The awkward thing about this site is that it is mixed. A binder has to deal with two target helices and the loops beside them. The helices offer charge (Arg8, Glu11, Glu68) next to small or greasy residues (Ala69, Ile70). The loops offer Lys42, Gly43 and Asp45, then a run from Ser71 to Gly75 in which Leu73 and Tyr74 are the only large side chains. So a binder needs charges of the right sign, nonpolar surface in the right places, and polar groups that can reach exposed backbone.

The target is a polymerase beta nucleotidyltransferase domain-containing protein from the PVC group, possibly one domain of it. The binder is a 70-residue minibinder. Both the structures and the binding effects described here are computed predictions, not experimental findings.

Target sequence: MVKFVTERENEILQGVIKILKKDLAPRRIILFGSRAKGKFQKGSDFDFAVDLKKPDFNIERKIKEKIEAISGLYGVDVVYLKSVDEGFRKIVQKTGKVIYER

Starting binder sequence: MSELLRRFPNSRGLRAFYDAVRYIRRYPPDSEELRKILEDGEEFLEEAEDDEEAERILIRIARKLARALA

Here is the predicted structure of the unmutated complex.
């Protein structure tokens, strides 16, 4: 079954991808969690992962601020796969969807 | 007039939210961030099934507005 993303949700998705590409230059961006599984409620958080170590605190803070400026009431999380435990990384890689790759 | 106020007539948070929406509609801000928070909030509240969910949404709106206005 194909689920449709609303125009608002697509705006958030594309905006976050743009911010992450500009500020972190990752090789891949993965969408995971409920939205990757296709069984999500309207308003569910966006869970993004990048294949990088967690950046410096000031860089991470500025990225969070940029995301909040566009996300409205939607929750957005960014996970740094090289800074999480192996078990969680494998789950994200197995169940996530690659939404950007250079 | 919101159907939510009929369902939850004693919610001071809902009254405050719809007062803010009415104010913003009369005096539109230049801030797209504020508009997005309120528009999303209205949509989320329309779909709330009970007053606990509505209250969680209102708290989330209040936190986002406070940050955006600081």
């Amino acid at each position: 079954m194909v689920k449709f993303v609303t125009e608002r949700e697509n705006e958030i998705l594309q905006g976050v991808i743009k911010i992450l590409k500009k500020d972190l230059a990752p090789r891949r961006i993965i969408l995971f969690g409920s939205r990757a599984k296709g069984k999500f409620q309207k308003g569910s958080d966006f869970d993004f992962a990048v294949d990088l170590k967690k950046p410096d605190f000031n860089i991470e803070r500025k990225i969070k601020e940029k995301i909040e400026a566009i996300s409205g009431l939607y929750g957005v999380d960014v996970v740094y796969l090289k800074s999480v435990d192996e078990g969680f990384r494998k789950i994200v890689q197995k169940t996530g969807k690659v939404i950007y790759e250079r | 007039m919101s159907e939510l106020l009929r369902r939850f007539p004693n919610s001071r948070g809902l009254r405050a939210f719809y007062d803010a929406v009415r104010y913003i509609r009369r005096y539109p801000p230049d801030s797209e961030e504020l508009r997005k928070i309120l528009e999303d909030g209205e949509e989320f509240l329309e779909e709330a099934e009970d007053d606990e969910e509505a209250e969680r949404i209102l708290i989330r709106i209040a936190r986002k507005l406070a940050r955006a206005l600081a």

In the starting model, binder helices 3 and 4 make the interface. On helix 3, Asp40 forms a salt bridge with target Arg8 and hydrogen-bonds to the backbone of target Leu73, while Glu43 and Glu47 both pair with target Lys42. Phe44 lies against target Gly43, Leu73 and Tyr74. On helix 4, Arg60, Ile61 and Lys64 meet the Leu73 loop, and Arg67 pairs with target Glu68. Each variant below is compared with the parent sequence, meaning the best design so far.

### p.Asp40Gln and p.Gly41Ile

In this binder, p.Asp40Gln together with p.Gly41Ile is predicted to reduce binding by a large margin, so the parent sequence stays as it is. Asp40, on helix 3, starts with the salt bridge to target Arg8, the hydrogen bond to the Leu73 backbone, and contact with Leu73 and Tyr74. Its neighbor Gly41 only grazes Leu73. The model finds no dependable placement for the variant, so there are no new contacts to read. Gln is neutral and cannot keep a salt bridge with Arg8, which probably hurts, but the bulky Ile arrives at the same time and the two effects can't be separated here.

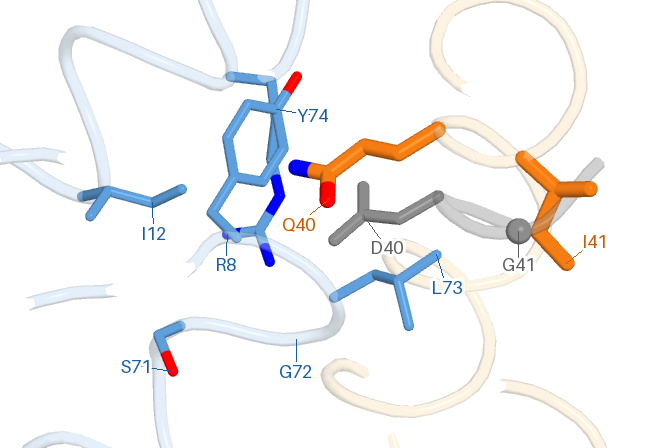
Close-up of p.Asp40Gln and p.Gly41Ile, with the variant laid onto the earlier design's pose: old side chains gray, new ones orange, and target residues, including Arg8, Leu73 and Tyr74, blue. Here and below, any dashes link polar atoms that lie close in one sampled model; the discussion ignores those that don't recur across predictions.

### p.Asp40Arg and p.Phe44Gly

What happens to binding with p.Asp40Arg plus p.Phe44Gly is that it goes down, and the predicted drop is large. Neither mutation is kept. In the parent sequence, Asp40 pairs with target Arg8, and Phe44, one helical turn further along, covers target Gly43, Leu73 and Tyr74. Again the variant has no reliable modelled position on the target. Arg at 40 would put positive charge near a positive Arg8, and Gly at 44 has no side chain to cover anything. Both look unfavorable, though the pair doesn't show how much each one costs.

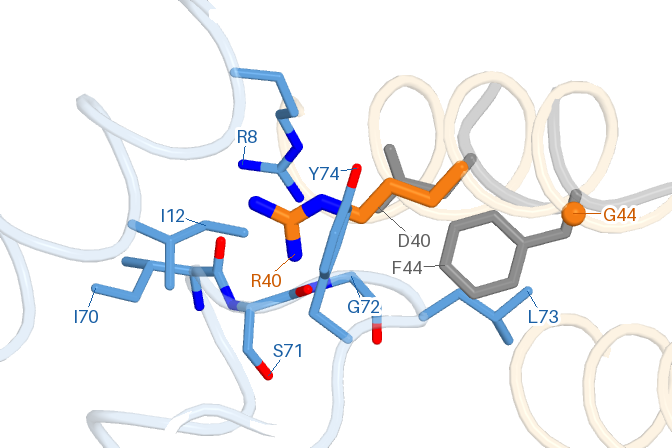
Close-up of p.Asp40Arg and p.Phe44Gly, with the variant laid onto the earlier design's pose, near target Arg8, Gly72, Leu73 and Tyr74.

### p.Glu33Gln and p.Lys36Tyr

Following p.Glu33Gln and p.Lys36Tyr, this binder is predicted to bind the target more tightly, and both mutations carry forward into the new parent sequence. Both positions are on helix 3. Glu33 starts out touching only target Ala69; as Gln it also reaches Glu68 and hydrogen-bonds to that residue's backbone. Lys36 has a salt bridge with target Glu11 but sits close to Arg8, a like charge. Tyr36 keeps a link to Glu11 as a hydrogen bond, still contacts Arg8, and adds Ile70. Elsewhere, binder Lys64 loses its hydrogen bond to the Gly72 backbone. A plausible reading is that removing the Lys-Arg repulsion helps, but the two mutations come together and the gain can't be assigned to either.

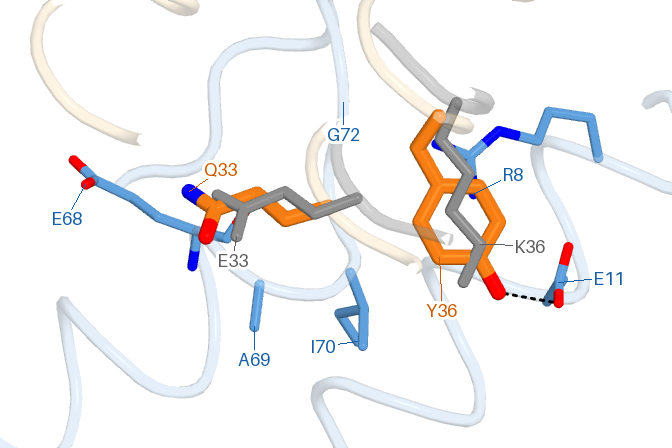
Close-up of p.Lys36Tyr and p.Glu33Gln with target Arg8, Glu11, Glu68, Ala69 and Ile70.

### p.Ile37Phe and p.Phe44Met

The p.Ile37Phe, p.Phe44Met variant should bind the target much less tightly than the parent sequence, according to the prediction, so neither mutation is kept. Ile37 sits on helix 3 against target Gly72. Phe44 now touches Lys42 as well as Gly43, Leu73 and Tyr74. With both changed, the model no longer places the binder with any confidence. Phe may simply be too large beside Gly72, and Met gives up the aromatic ring at 44, but this double change doesn't say which matters more.

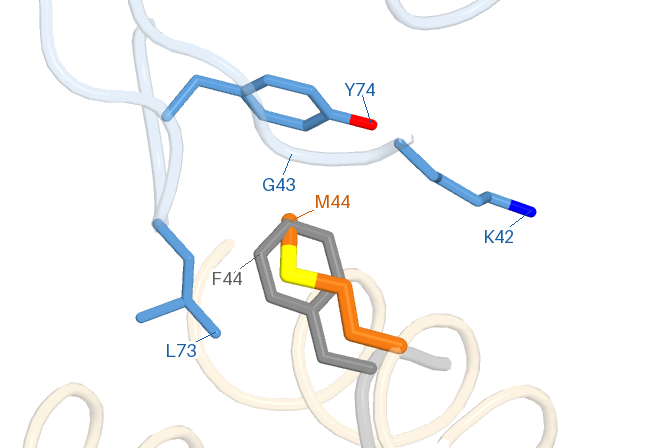
Close-up of p.Phe44Met with target Lys42, Gly43, Leu73 and Tyr74.

### p.Glu43Ala

In this binder, p.Glu43Ala is predicted to leave binding about where it was, and the parent sequence keeps Glu43. This helix 3 residue makes a salt bridge with target Lys42, and Ala can manage only a glancing touch there. Gln33 also loses its contact with target Glu68, including the hydrogen bond to the backbone. Despite those losses the prediction hardly moves. Perhaps that is because Glu47, the other acidic partner of Lys42, is still in place.

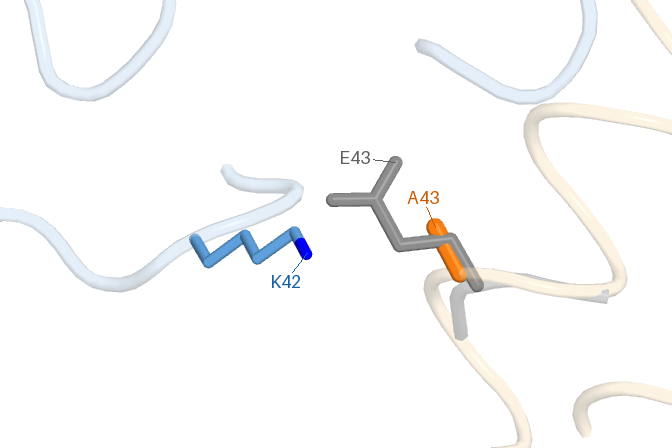
Close-up of p.Glu43Ala with target Lys42.

### p.Phe44Trp

What happens to binding with p.Phe44Trp is that it goes up in the prediction, and Trp44 joins Gln33 and Tyr36 in the parent sequence. The residue is on helix 3, over the loops. Phe44 and Trp44 touch the same four target residues: Lys42, Gly43, Leu73 and Tyr74. What changes is the size of the aromatic surface, and the larger ring system probably covers this patch better. The gain comes even though Gln33 loses its hydrogen bond to the Glu68 backbone.

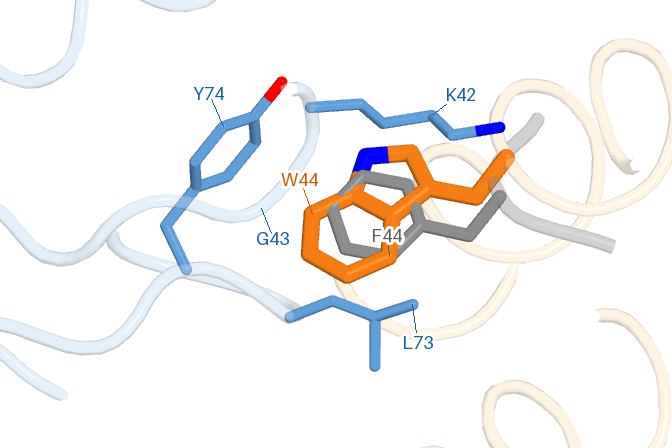
Close-up of p.Phe44Trp with target Lys42, Gly43, Leu73 and Tyr74.

### p.Ile61Ala

Following p.Ile61Ala, this binder is expected to bind the target about as tightly as the parent sequence, which keeps Ile61. The residue is on helix 4 and touches target Leu73. Ala is much smaller but still reaches Leu73, and binder Glu43 picks up extra contact with target Lys42. It seems that a small nonpolar side chain is enough here.

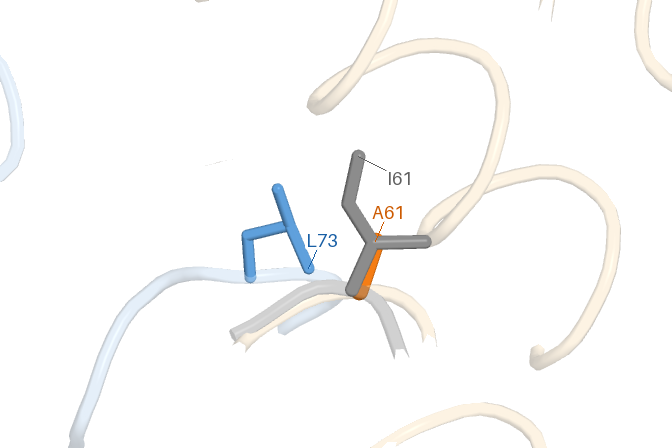
Close-up of p.Ile61Ala with target Leu73.

### p.Tyr36Pro

The p.Tyr36Pro variant should bind the target less tightly than the parent sequence, the model predicts, so Tyr36 stays. In the parent sequence, this helix 3 residue contacts target Arg8, Glu11 and Ile70 and hydrogen-bonds to Glu11. Pro loses all of that and touches only Gly72. Gln33 also comes away from target Ala69, while Arg60 gains a salt bridge with target Asp45 that doesn't make up the difference. The likely reason is the lost aromatic surface, and Pro is also a poor fit inside a helix.

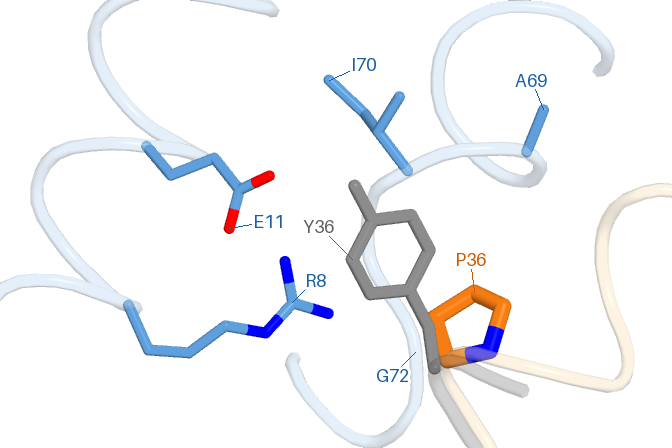
Close-up of p.Tyr36Pro with target Arg8, Glu11, Ala69, Ile70 and Gly72.

### p.Ile59Ala

In this binder, p.Ile59Ala does not noticeably alter predicted binding, and the parent sequence is unchanged. Ile59 is on helix 4 but has no lasting contact with the target, and neither does Ala59. With no interface contact to lose, a flat result is unsurprising.

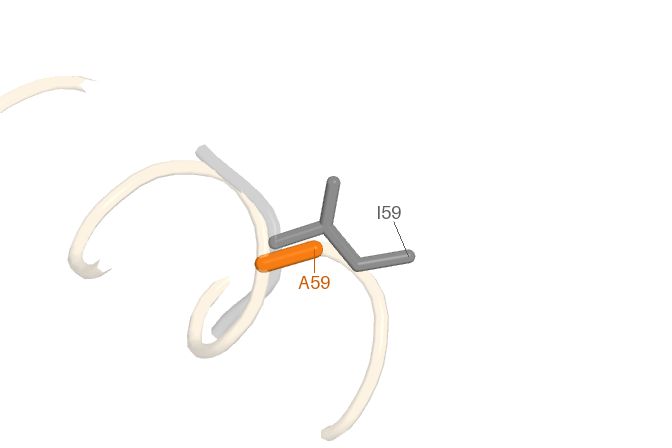
Close-up of p.Ile59Ala, where no target residue is close enough to be drawn.

### p.Tyr36Phe

What happens to binding with p.Tyr36Phe is that it roughly stays put in the prediction, so the parent sequence keeps Tyr36. The mutation removes only the hydroxyl group, and with it the hydrogen bond to target Glu11. Phe36 still lies against Arg8, Glu11 and Ile70. Set beside the Pro variant, this suggests that the aromatic ring matters more at this position than the hydrogen bond does.

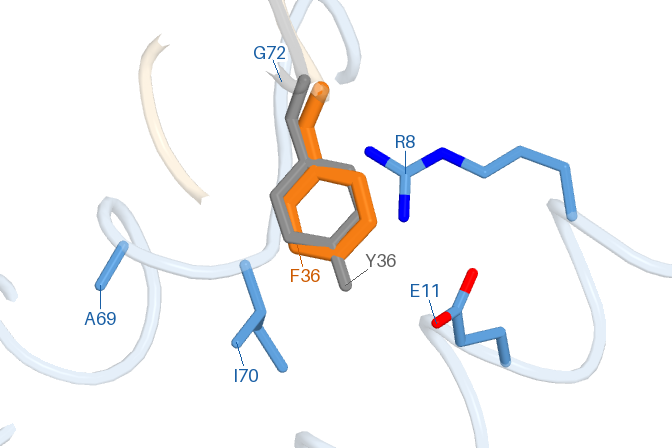
Close-up of p.Tyr36Phe with target Arg8, Glu11, Ala69, Ile70 and Gly72.

### p.Pro28Tyr

Following p.Pro28Tyr, this binder is predicted to bind the target more tightly, and Tyr28 is carried forward with Gln33, Tyr36 and Trp44. Position 28 is in the loop ahead of helix 3, and neither Pro nor Tyr there makes a steady contact with the target. The contacts therefore don't explain the gain. An indirect effect through the binder's own fold is possible, but nothing here demonstrates it.

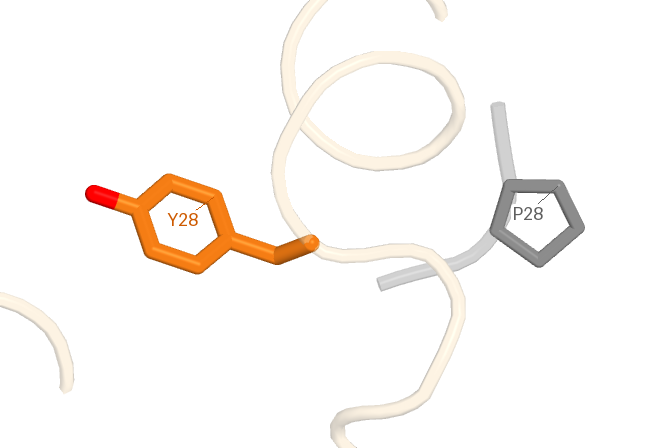
Close-up of p.Pro28Tyr, with the old binder laid onto the new pose and no target residue close enough to be drawn.

### p.Gln33Leu and p.Lys64Gly

The p.Gln33Leu, p.Lys64Gly variant should bind the target much less tightly than the parent sequence, by prediction, and both mutations are dropped. Gln33 on helix 3 rests on target Glu68 and Ala69, and Leu33 only skims them. Lys64 on helix 4 touches target Leu73, and Gly64 loses that contact. Tyr36 also slips off Glu11, although Ile37 gains Leu73. Leu can't offer Glu68 a polar partner and Gly has no side chain to offer Leu73, so either change could contribute. Their shares stay unknown.

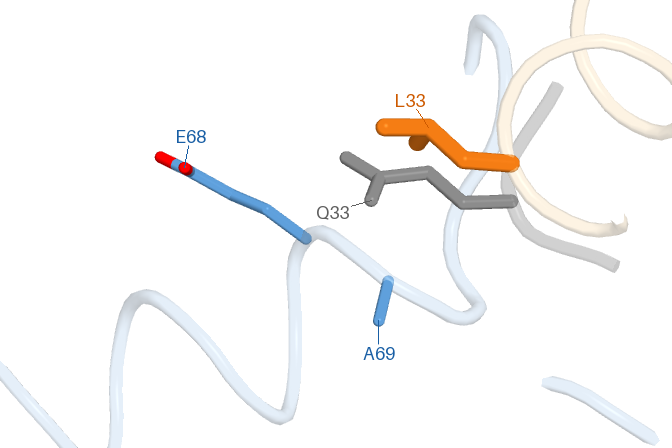
Close-up of p.Gln33Leu with target Glu68 and Ala69.

### p.Ile59Ala, with Tyr28 in place

In this binder, p.Ile59Ala again leaves predicted binding about the same, this time in the parent sequence that contains Tyr28. Ile59 stays. The helix 4 position still has no steady contact with the target before or after the mutation, which fits the small effect.

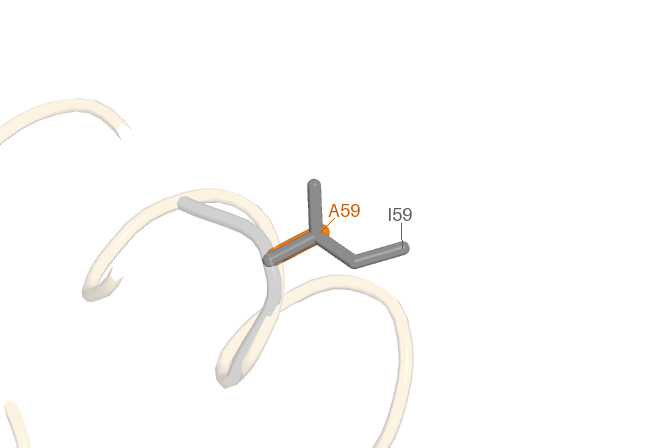
Close-up of p.Ile59Ala in the Tyr28-containing binder, with no target residue close enough to be drawn.

### p.Ser2Pro

What happens to binding with p.Ser2Pro is that it stays roughly put, as far as the model can tell, and Ser2 is retained. The residue is near the start of helix 1, away from the interface, and neither side chain makes a steady target contact. The mutation has no direct route to affecting binding.

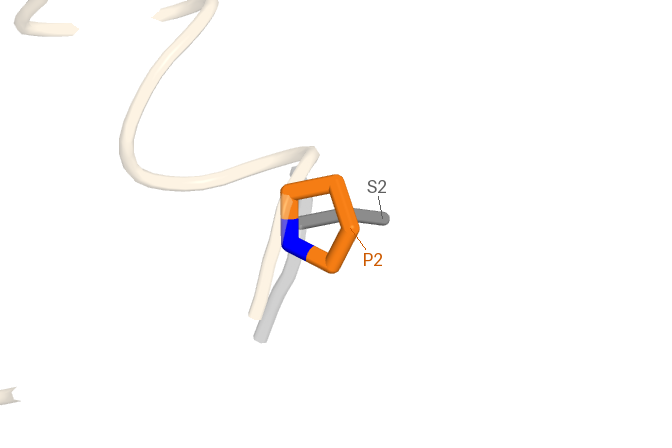
Close-up of p.Ser2Pro, where no target residue is close enough to be drawn.

### p.Ala16Leu

Following p.Ala16Leu, this binder is predicted to bind the target about as tightly as the parent sequence, which keeps Ala16. This is a helix 2 position with no steady target contact. Leu adds nonpolar bulk, but none of it reaches the target.

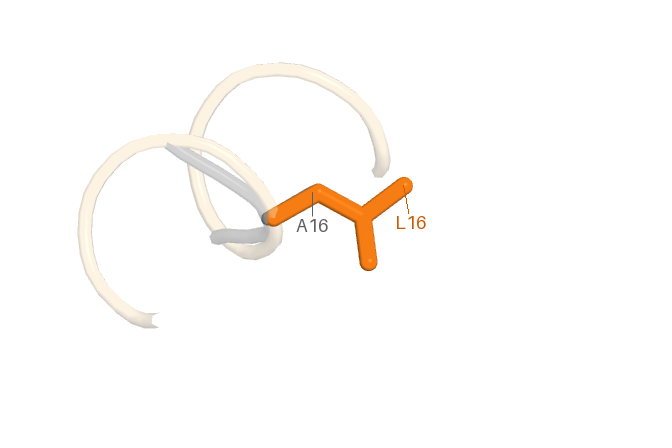
Close-up of p.Ala16Leu, where no target residue is close enough to be drawn.

### p.Gln33Asn and p.Lys64Asn

The p.Gln33Asn, p.Lys64Asn variant should bind the target less tightly than the parent sequence, the prediction says, so neither mutation is kept. At 33, Asn is polar like Gln but shorter; it holds on to target Ala69 and loses Glu68. At 64, Asn still touches target Leu73 but no longer carries Lys's positive charge. The lost reach at 33 is a reasonable suspect, though the paired change leaves that unproven.

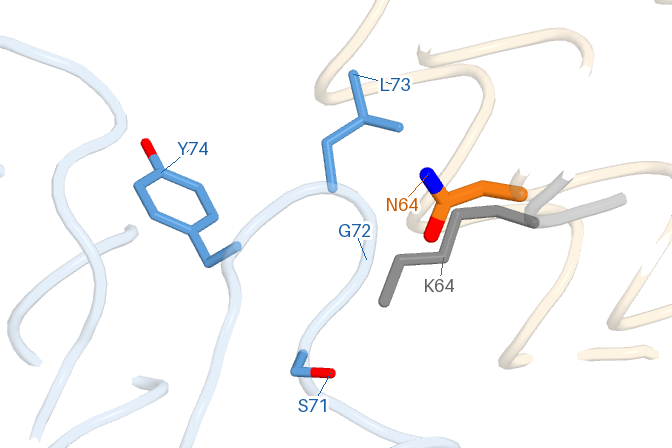
Close-up of p.Lys64Asn with target Ser71, Gly72, Leu73 and Tyr74.

### p.Arg60Phe

In this binder, p.Arg60Phe is predicted to reduce binding, and Arg60 stays in the parent sequence. From helix 4, Arg60 both touches target Leu73 and hydrogen-bonds to its backbone. Phe60 keeps the touch but can't make the side-chain hydrogen bond. That loss probably accounts for the drop, which suggests that nonpolar contact alone is not enough at this position.

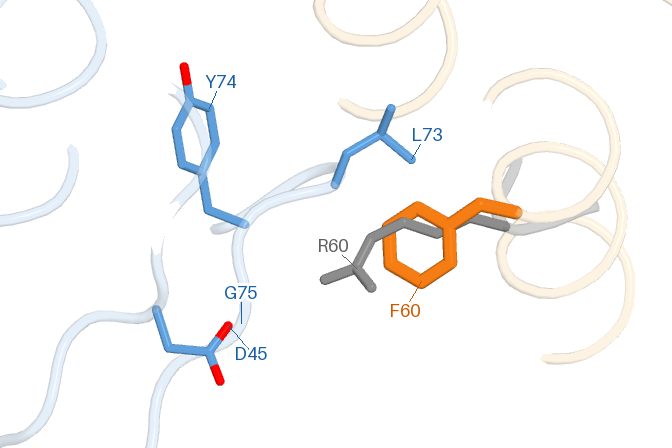
Close-up of p.Arg60Phe with target Asp45, Leu73, Tyr74 and Gly75.

### p.Gly41Ala

What happens to binding with p.Gly41Ala is that it stays about level in the prediction, and Gly41 is kept. This helix 3 residue makes only marginal contact with target Leu73, and so does Ala41. One extra methyl group seems to be tolerated. That says nothing firm about Ile, which was modelled only alongside a change at Asp40.

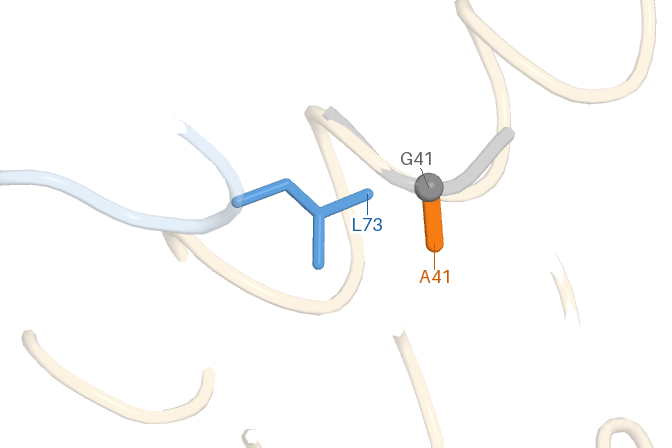
Close-up of p.Gly41Ala with target Leu73.

### p.Leu5Val

Following p.Leu5Val, this binder is expected to bind the target about as tightly as the parent sequence, so Leu5 remains. The position is on helix 1 with no steady target contact, and swapping one nonpolar side chain for a slightly smaller one changes nothing at the interface.

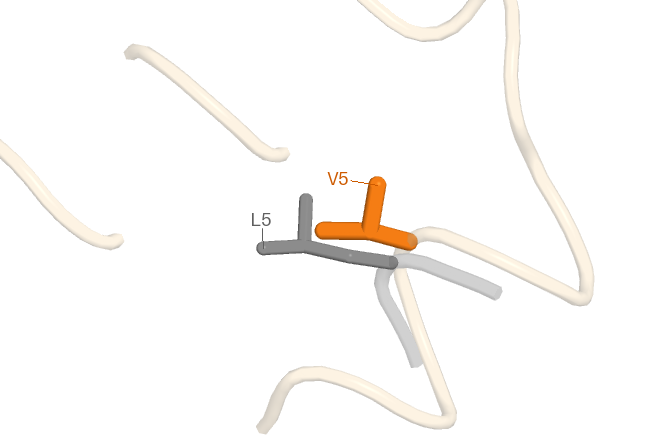
Close-up of p.Leu5Val, where no target residue is close enough to be drawn.

### The final binder

The best design overall is the parent sequence carrying p.Pro28Tyr, p.Glu33Gln, p.Lys36Tyr and p.Phe44Trp. It is predicted to bind much more tightly than the starting binder, and its interface is modelled with confidence.

Final binder sequence: MSELLRRFPNSRGLRAFYDAVRYIRRYYPDSEQLRYILEDGEEWLEEAEDDEEAERILIRIARKLARALA

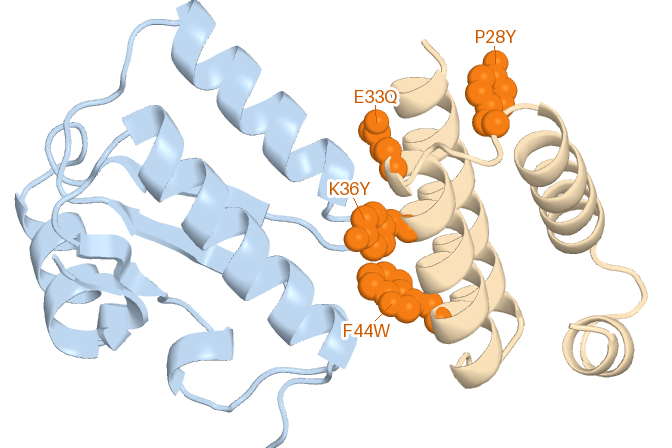
The whole final complex, with the target pale blue, the binder pale orange, and the side chains that differ from the start shown as orange spheres.

### What this target wants from a binder

The predictions favor a binder that lays helix 3 across the site and supports it with helix 4. At position 44, facing target Lys42, Gly43, Leu73 and Tyr74, they favor a large aromatic: Trp is predicted to beat Phe in a clean single change. Gly and Met sit in variants that do far worse, but always with a second mutation. At 36, beside target Arg8, Glu11 and Ile70, an aromatic ring is again the better choice. Tyr and Phe come out about equal, and Pro is worth avoiding.

At 33, a side chain that is polar and long enough to reach both Glu68 and Ala69 looks best. Gln does this, while Leu and Asn appear only in weaker variants that also change Lys64, so that lesson, like any about Lys64 itself, stays tentative. At 60, keep Arg, which can hydrogen-bond to the Leu73 backbone; Phe is predicted to be worse.

Asp40 looks important because an acid there can pair with target Arg8. Both variants that replace it fall far behind, yet each carries another mutation, so treat this as a strong hint. Ile37 is similar: its one replacement, Phe, comes with a change at 44. Glu47 and Arg67 are never varied, but their salt bridges with target Lys42 and Glu68 are sensible to keep.

Other positions are more forgiving. Ala is tolerated at 41, 43 and 61, so a salt bridge or a bigger nonpolar side chain isn't automatically worth much. The changes tried at 2, 5, 16 and 59, all away from the target, have little predicted effect. Tyr28 is the exception, a predicted gain without a target contact to explain it. The main things to avoid are positive charge facing Arg8, loss of the aromatics at 36 and 44, and giving up the polar reach of Arg60.